Interviewer: The target is an FBD domain-containing protein from Panagrolaimus sp. JU765: MEIVSKLNHLKFCYISNHLPSEKLLKFVDAFPKLPMLTLHGKMDDELLKLLASKSSTSNPLKGLMLRPFSGFSIDAVERFFKRATFVHKSSIVLKINATLSEVEEMFKRIDKFEVILLEQEETEVKMKLKKLDEEIFITFATLLNL

The starting design is an antibody Fv: VH: QVQLQESGPGLVKPSETLSLTCTVSGFSLDYPFIHWVRQAPGKGLEWLGVIDTTGLGAYNTPFTSRLTISVDTSKNQFSLKLSSVTAADTAVYYCARERSQYLAHWGQGTLVTVSS VL: EIVLTQSPDFQSVTPKEKVTITCRASQSVGTNLHWYQQKPDQSPKLLIKHASKLESGIPSRFSGSGSGTDFTLTINSLEAEDAATYYCQQSFDALYTFGQGTKLEIK

Backbone model:
Amino acid sequence: MEIVSKLNHLKFCYISNHLPSEKLLKFVDAFPKLPMLTLHGKMDDELLKLLASKSSTSNPLKGLMLRPFSGFSIDAVERFFKRATFVHKSSIVLKINATLSEVEEMFKRIDKFEVILLEQEETEVKMKLKKLDEEIFITFATLLNL
Amino acid sequence: QVQLQESGPGLVKPSETLSLTCTVSGFSLDYPFIHWVRQAPGKGLEWLGVIDTTGLGAYNTPFTSRLTISVDTSKNQFSLKLSSVTAADTAVYYCARERSQYLAHWGQGTLVTVSS
Amino acid sequence: EIVLTQSPDFQSVTPKEKVTITCRASQSVGTNLHWYQQKPDQSPKLLIKHASKLESGIPSRFSGSGSGTDFTLTINSLEAEDAATYYCQQSFDALYTFGQGTKLEIK
């Protein structure tokens, strides 16, 4: 496990993981607050579950860039957006093993966000998510398997 | 039309802080990843770091103690500060806009010389 | 850190010839490898994205191939304006890296 921490005002953590996902989960769980996390490598759907469960109104997510080797399942991403707490103007980047159509249907099932498409390329889609009944916007980018 | 333009002082003294600004236009600031890349005279490209409007990003490992990248969305500006500079930090500094993990648009670059 | 090693460092080439430049990654990067052209006193310019996809506005004499660790940039029927330095860049890791560059000169 390679860890790069920044000593600047951004307080973000970069992790490149090649160890079993269980060890990564324990390491991430040990931090009481991780408002900004950039993570690449070996990880699974349980990481999204953990990050969502750690988020709250007192500890909302500000920025995540999560790039698993094979991408998260659409079901895990759905549960993540249903449970997680976000700051206004948060940034979420996920690699997802799904099509754009499946992502769009997921947000319809969640029914908590108005989705505004910003940009679409062959393997990347960028959206703004407006949380209904709140003044919270999320910038969401997904790296898709098309 | 997408445009990026670097600006800052051309000369910085050793041990001081190099400060640069990248002014951007022609794309939405809701969603940019902006990268900084430098090139010493006669040398190759060196990636320094990336940031978005929330402060999410990463720094190249050798620079983690000296580099700060920041954003001011009200001014359409991204900033770079590199502390404790030496002659080895003499380079052309570029900002670039990412699309789908490649650097699609580049500024023209600004030369910074570190000299007594 | 993912190291990209280009070959050759320098090549003197004749117009109309086929030129091949290689980029080798220290670990697999899948197809997350991109190619740039930099002419003297200019900013880098994107040529090939995701190993093999030609950027809009780039001449069809440029092509890219490879996946994993071994990648190739090919220029079919070189033109004088192709004198430049060429760089590969990986985006498999959030910490991007560039190859050391390959300089092409026209004879």

How does it sit?

Designer: The structures and binding effects I describe, however plausible, are computed rather than measured. Numbering is sequential along each chain. Antibody residues are marked HC (heavy) or LC (light), and unmarked ones are the target's.

HC CDR1 and CDR2 lie across the target's strands, while HC CDR3 meets the acidic stretch from E119 to E124. LC CDR3 rests against Y14, H40 and R67.

Interviewer: What happens with HC R99K and LC F92L?

Designer: HC R99 forms a salt bridge with E121, and LC F92 lies against H40 and F69. The mutant is predicted to bind much more weakly. It cannot be placed reliably, so contacts explain nothing, and either change could be responsible.

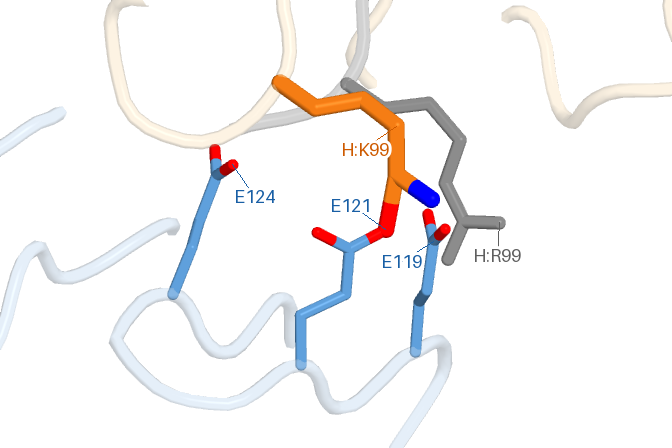
HC R99K with target E119, E121 and E124, showing the old side chain in gray, the new in orange and target residues in blue. These views use one predicted model apiece and draw its polar contacts as dashes; only those that persist from model to model count as bonds in the text.

Interviewer: And HC L56F?

Designer: The leucine touches M36, G63 and L64. With phenylalanine, the design is predicted to bind more tightly. The ring also reaches F12, L37, M65 and S91, probably covering this largely nonpolar patch more fully, though some backbone hydrogen bonds disappear elsewhere. This becomes the working design.

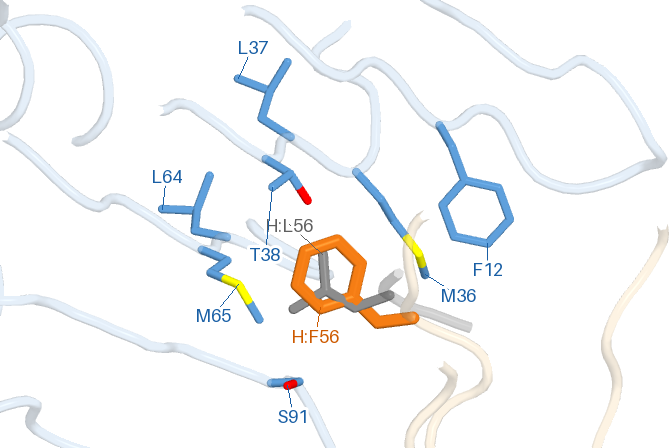
HC L56F with target F12, M36, L37, L64 and M65.

Interviewer: What about HC G57P next door?

Designer: The glycine only grazes F12 and T38. Predicted binding is much weaker, with no dependable placement. Proline may forbid a backbone shape the loop needs.

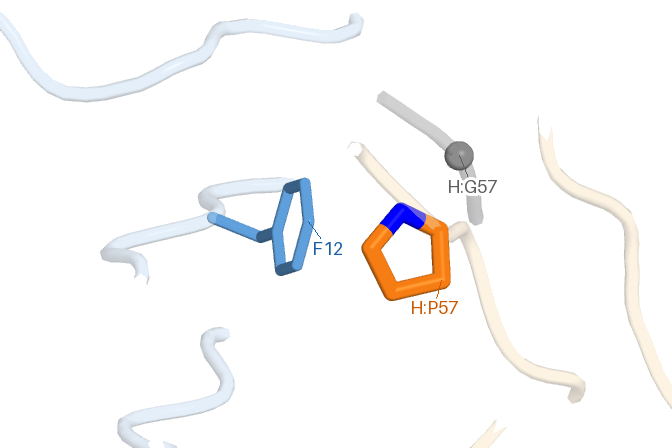
HC G57P laid onto the earlier design's pose, with target F12.

Interviewer: How do HC D52N and LC F92W fare?

Designer: HC D52 hydrogen-bonds to S91, and LC F92 contacts H40 and F69. This mutant is predicted to bind more tightly, and both changes join the working design. The new residues keep the same partners, while HC Y31 gains contact with F137 and I138 and a hydrogen bond to T139. That adjustment may help, but neither change can be credited alone.

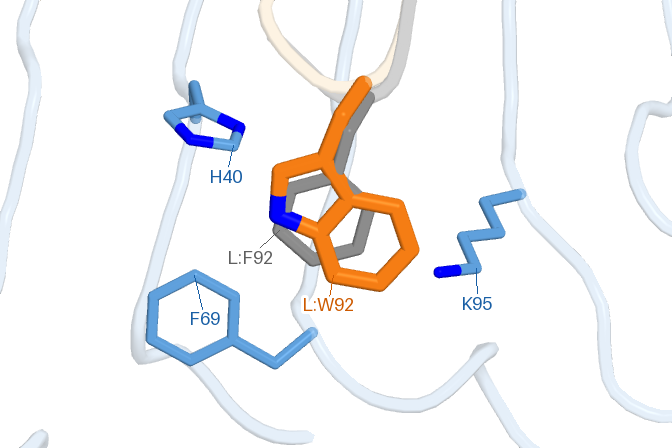
LC F92W with target H40, F69 and K95.

Interviewer: And HC R97H with LC S91W?

Designer: HC R97 pairs with E119, and the backbone of LC S91 hydrogen-bonds to R67. The result is predicted to bind much more weakly, and its position is uncertain. The shorter, mostly neutral histidine may lose the salt bridge, or tryptophan may crowd the interface.

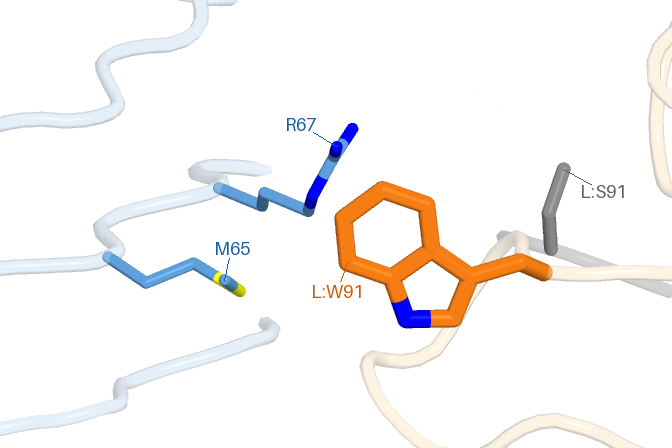
LC S91W with target M65 and R67.

Interviewer: What do LC K53L and LC A94P do?

Designer: LC K53, in CDR2, makes a salt bridge with E122, while LC A94 just brushes T38, M65 and R67. Together they give a mutant predicted to bind more tightly, now the working design. Leucine still touches E122, and proline settles against T38, H40, M65 and R67. HC CDR3 also gains hydrogen bonds to E122, T123 and E124. Proline plausibly fills space and stiffens its loop, though its effect isn't isolated.

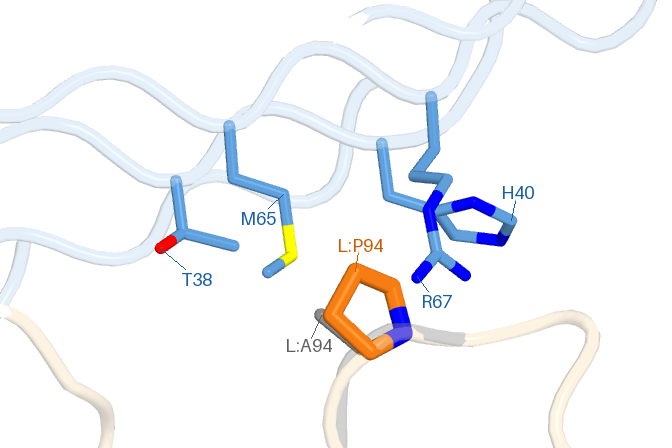
LC A94P with target T38, H40, M65 and R67.

Interviewer: How about HC F33W with LC P94N?

Designer: HC F33 leans on K126, and the proline has the contacts just described. This one is predicted to bind more weakly. Tryptophan meets M65 and V93 instead. Asparagine keeps T38 and M65 and hydrogen-bonds to R67, but loses H40. Perhaps that bond cannot replace proline's fit.

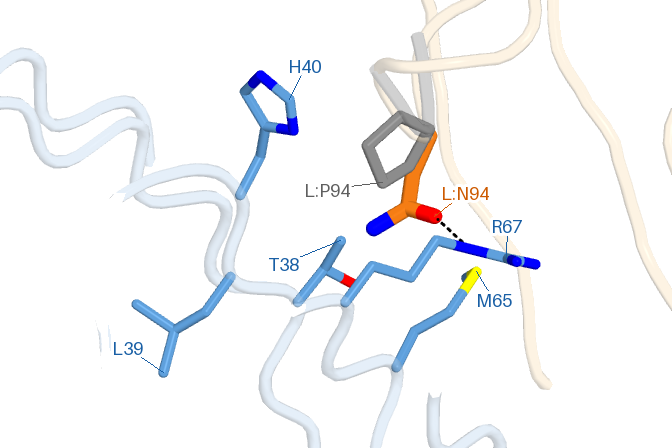
LC P94N with target T38, H40, M65 and R67.

Interviewer: And HC G57L with LC P94I?

Designer: The glycine skims F12 and T38, while the proline sits against T38, H40, M65 and R67. Replacing both is predicted to weaken binding greatly. Leucine reaches F12, isoleucine trades H40 and R67 for Y14, and HC Y31 loses its bond to T139. Larger hydrophobic side chains may distort these loops.

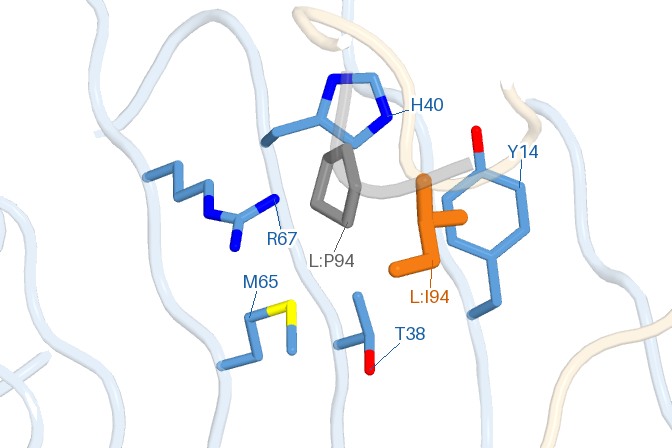
LC P94I with target Y14, T38, H40, M65 and R67.

Interviewer: What of HC Y31T and LC L95F?

Designer: HC Y31 hydrogen-bonds to S91 and T139 and lies against L118, K126, F137 and I138. LC L95 touches Y14. The mutant is predicted to bind far more weakly. Threonine retains only F137, whereas phenylalanine still meets Y14, so losing the tyrosine is the likelier cause.

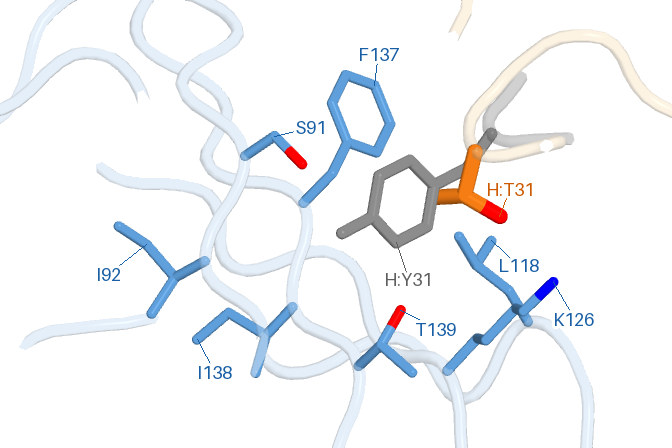
HC Y31T with target S91, L118, K126, F137, I138 and T139.

Interviewer: Suppose HC F56S comes with HC G57Y?

Designer: The phenylalanine covers the patch around M36 and M65, and the glycine hardly contacts anything. Much weaker binding is predicted. Serine hydrogen-bonds to T38 but leaves the patch bare, and tyrosine only grazes K11 and Y14. Lost nonpolar contact, lost glycine flexibility or both could explain it.

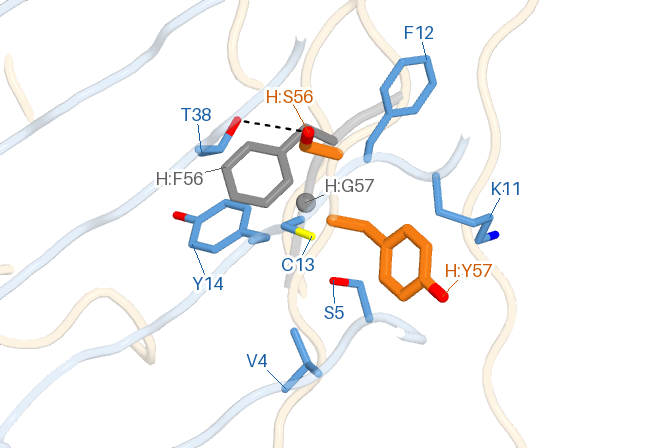
HC F56S and HC G57Y, with the old binder laid onto the new pose, beside target K11, F12, Y14 and T38.

Interviewer: And HC R99Y with LC P94D?

Designer: The arginine pairs with E121, and the proline nestles by T38, H40, M65 and R67. This mutant is predicted to bind much more weakly. Tyrosine hydrogen-bonds to E121, and aspartate forms a salt bridge with R67 but loses T38 and M65. The antibody also shifts, suggesting that the new bonds come at the expense of the overall fit.

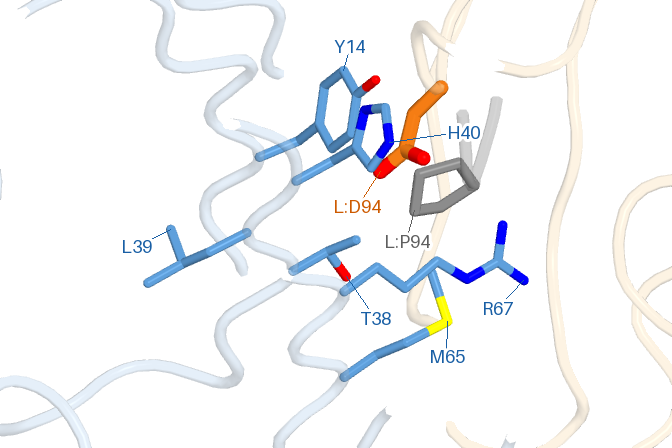
LC P94D with target T38, H40, M65 and R67.

Interviewer: What follows from HC Y59R and LC L53D?

Designer: HC Y59 rests on F12, and LC L53 on E122. With these changes the antibody is predicted to bind more weakly. Arginine ends up near the positive K6, aspartate has no stable target contact, and HC Y102 lets go of E122. Charge repulsion is plausible at both sites.

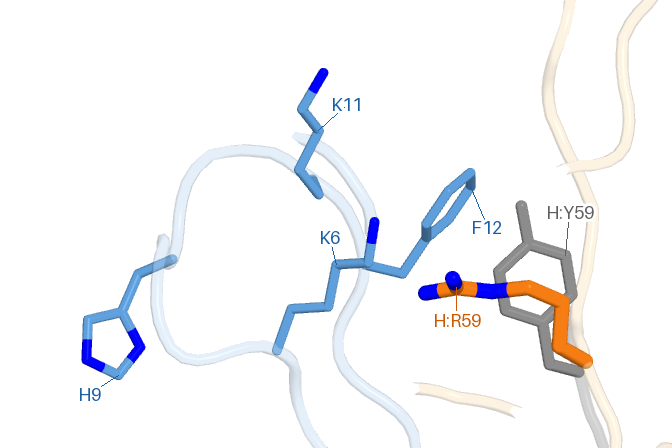
HC Y59R with target K6, H9, K11 and F12.

Interviewer: How about HC R99D with LC L95W?

Designer: HC R99 has its salt bridge to E121, and LC L95 its contact with Y14. Predicted binding is far weaker, and no reliable arrangement emerges. The acidic stretch probably repels aspartate, though tryptophan's bulk may also matter.

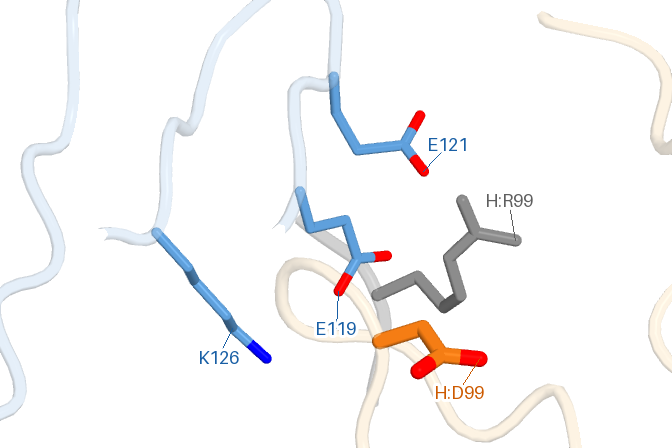
HC R99D with target E119, E121 and K126.

Interviewer: And LC Q27T with LC W92Y?

Designer: LC Q27, in CDR1, lightly brushes H18. LC W92 lies against H40 and F69, with a backbone hydrogen bond to H40. The mutant is predicted to bind about as tightly, so the working design stays. Threonine makes no lasting contact, while tyrosine still touches H40 and F69, suggesting that either ring serves.

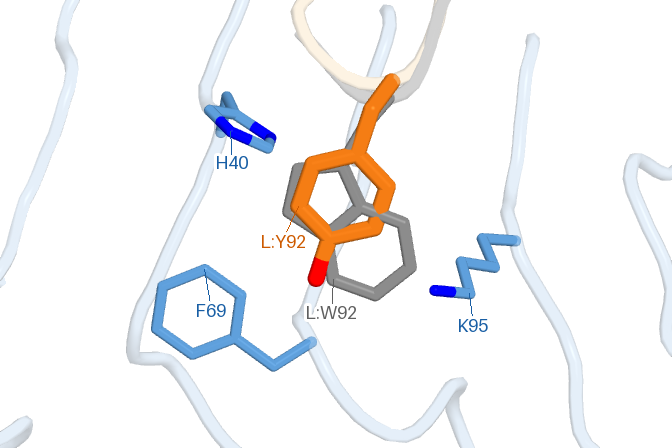
LC W92Y with target H40, F69 and K95.

Interviewer: What does HC F56L do?

Designer: It restores leucine where phenylalanine touches M36, L37, G63, L64, M65 and S91. Predicted binding is essentially unchanged, and the working design keeps phenylalanine. Leucine holds all those partners except L37 and S91, while HC D30 gains a salt bridge with K89 and HC Y31 switches hydrogen-bond partners. The ring's earlier advantage apparently depends on the rest of the interface.

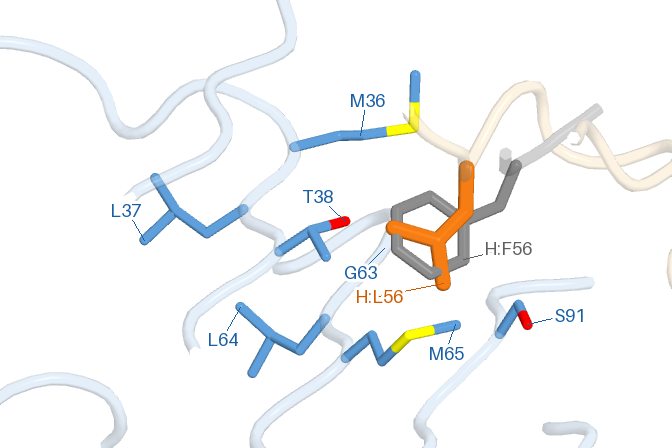
HC F56L with target M36, L37, G63, L64, M65 and S91.

Interviewer: Which design comes out best?

Designer: The one carrying HC D52N, HC L56F, LC K53L, LC F92W and LC A94P. It is predicted to bind much more tightly than the start, with a confidently modelled interface.

Its sequences are: VH: QVQLQESGPGLVKPSETLSLTCTVSGFSLDYPFIHWVRQAPGKGLEWLGVINTTGFGAYNTPFTSRLTISVDTSKNQFSLKLSSVTAADTAVYYCARERSQYLAHWGQGTLVTVSS VL: EIVLTQSPDFQSVTPKEKVTITCRASQSVGTNLHWYQQKPDQSPKLLIKHASLLESGIPSRFSGSGSGTDFTLTINSLEAEDAATYYCQQSWDPLYTFGQGTKLEIK

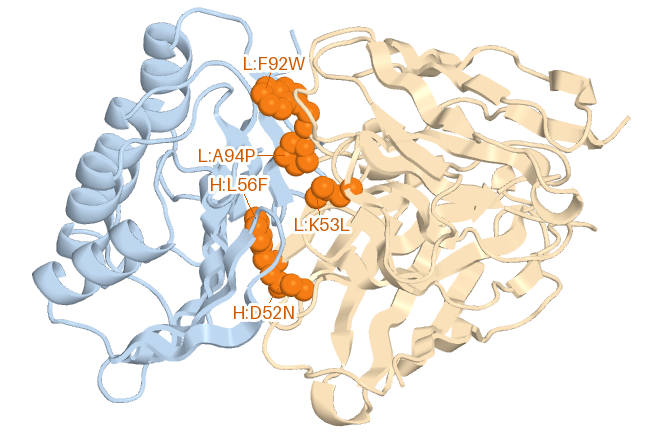
The whole final complex, with the target pale blue, the binder pale orange and side chains that differ from the start as orange spheres.

Interviewer: So what does this target want from a binder?

Designer: On the strands, the predictions favor close packing. That means phenylalanine or leucine at HC 56 over M36 and M65, tyrosine at HC 31 for both packing and hydrogen bonds, and proline at LC 94 against T38, H40, M65 and R67. At LC 92 they favor an aromatic ring, tryptophan or tyrosine, beside H40 and F69. Along the acidic stretch, they favor arginines at HC 97 and HC 99, supported by hydrogen bonds from HC S100, HC Q101 and HC Y102.

They argue against replacing HC G57, shrinking HC 31 or HC 56 to a small polar residue, adding bulk at LC 91, or bringing like charges near K6, E121 or E122. These warnings mostly come from paired changes, so only the one against proline at HC 57 is isolated.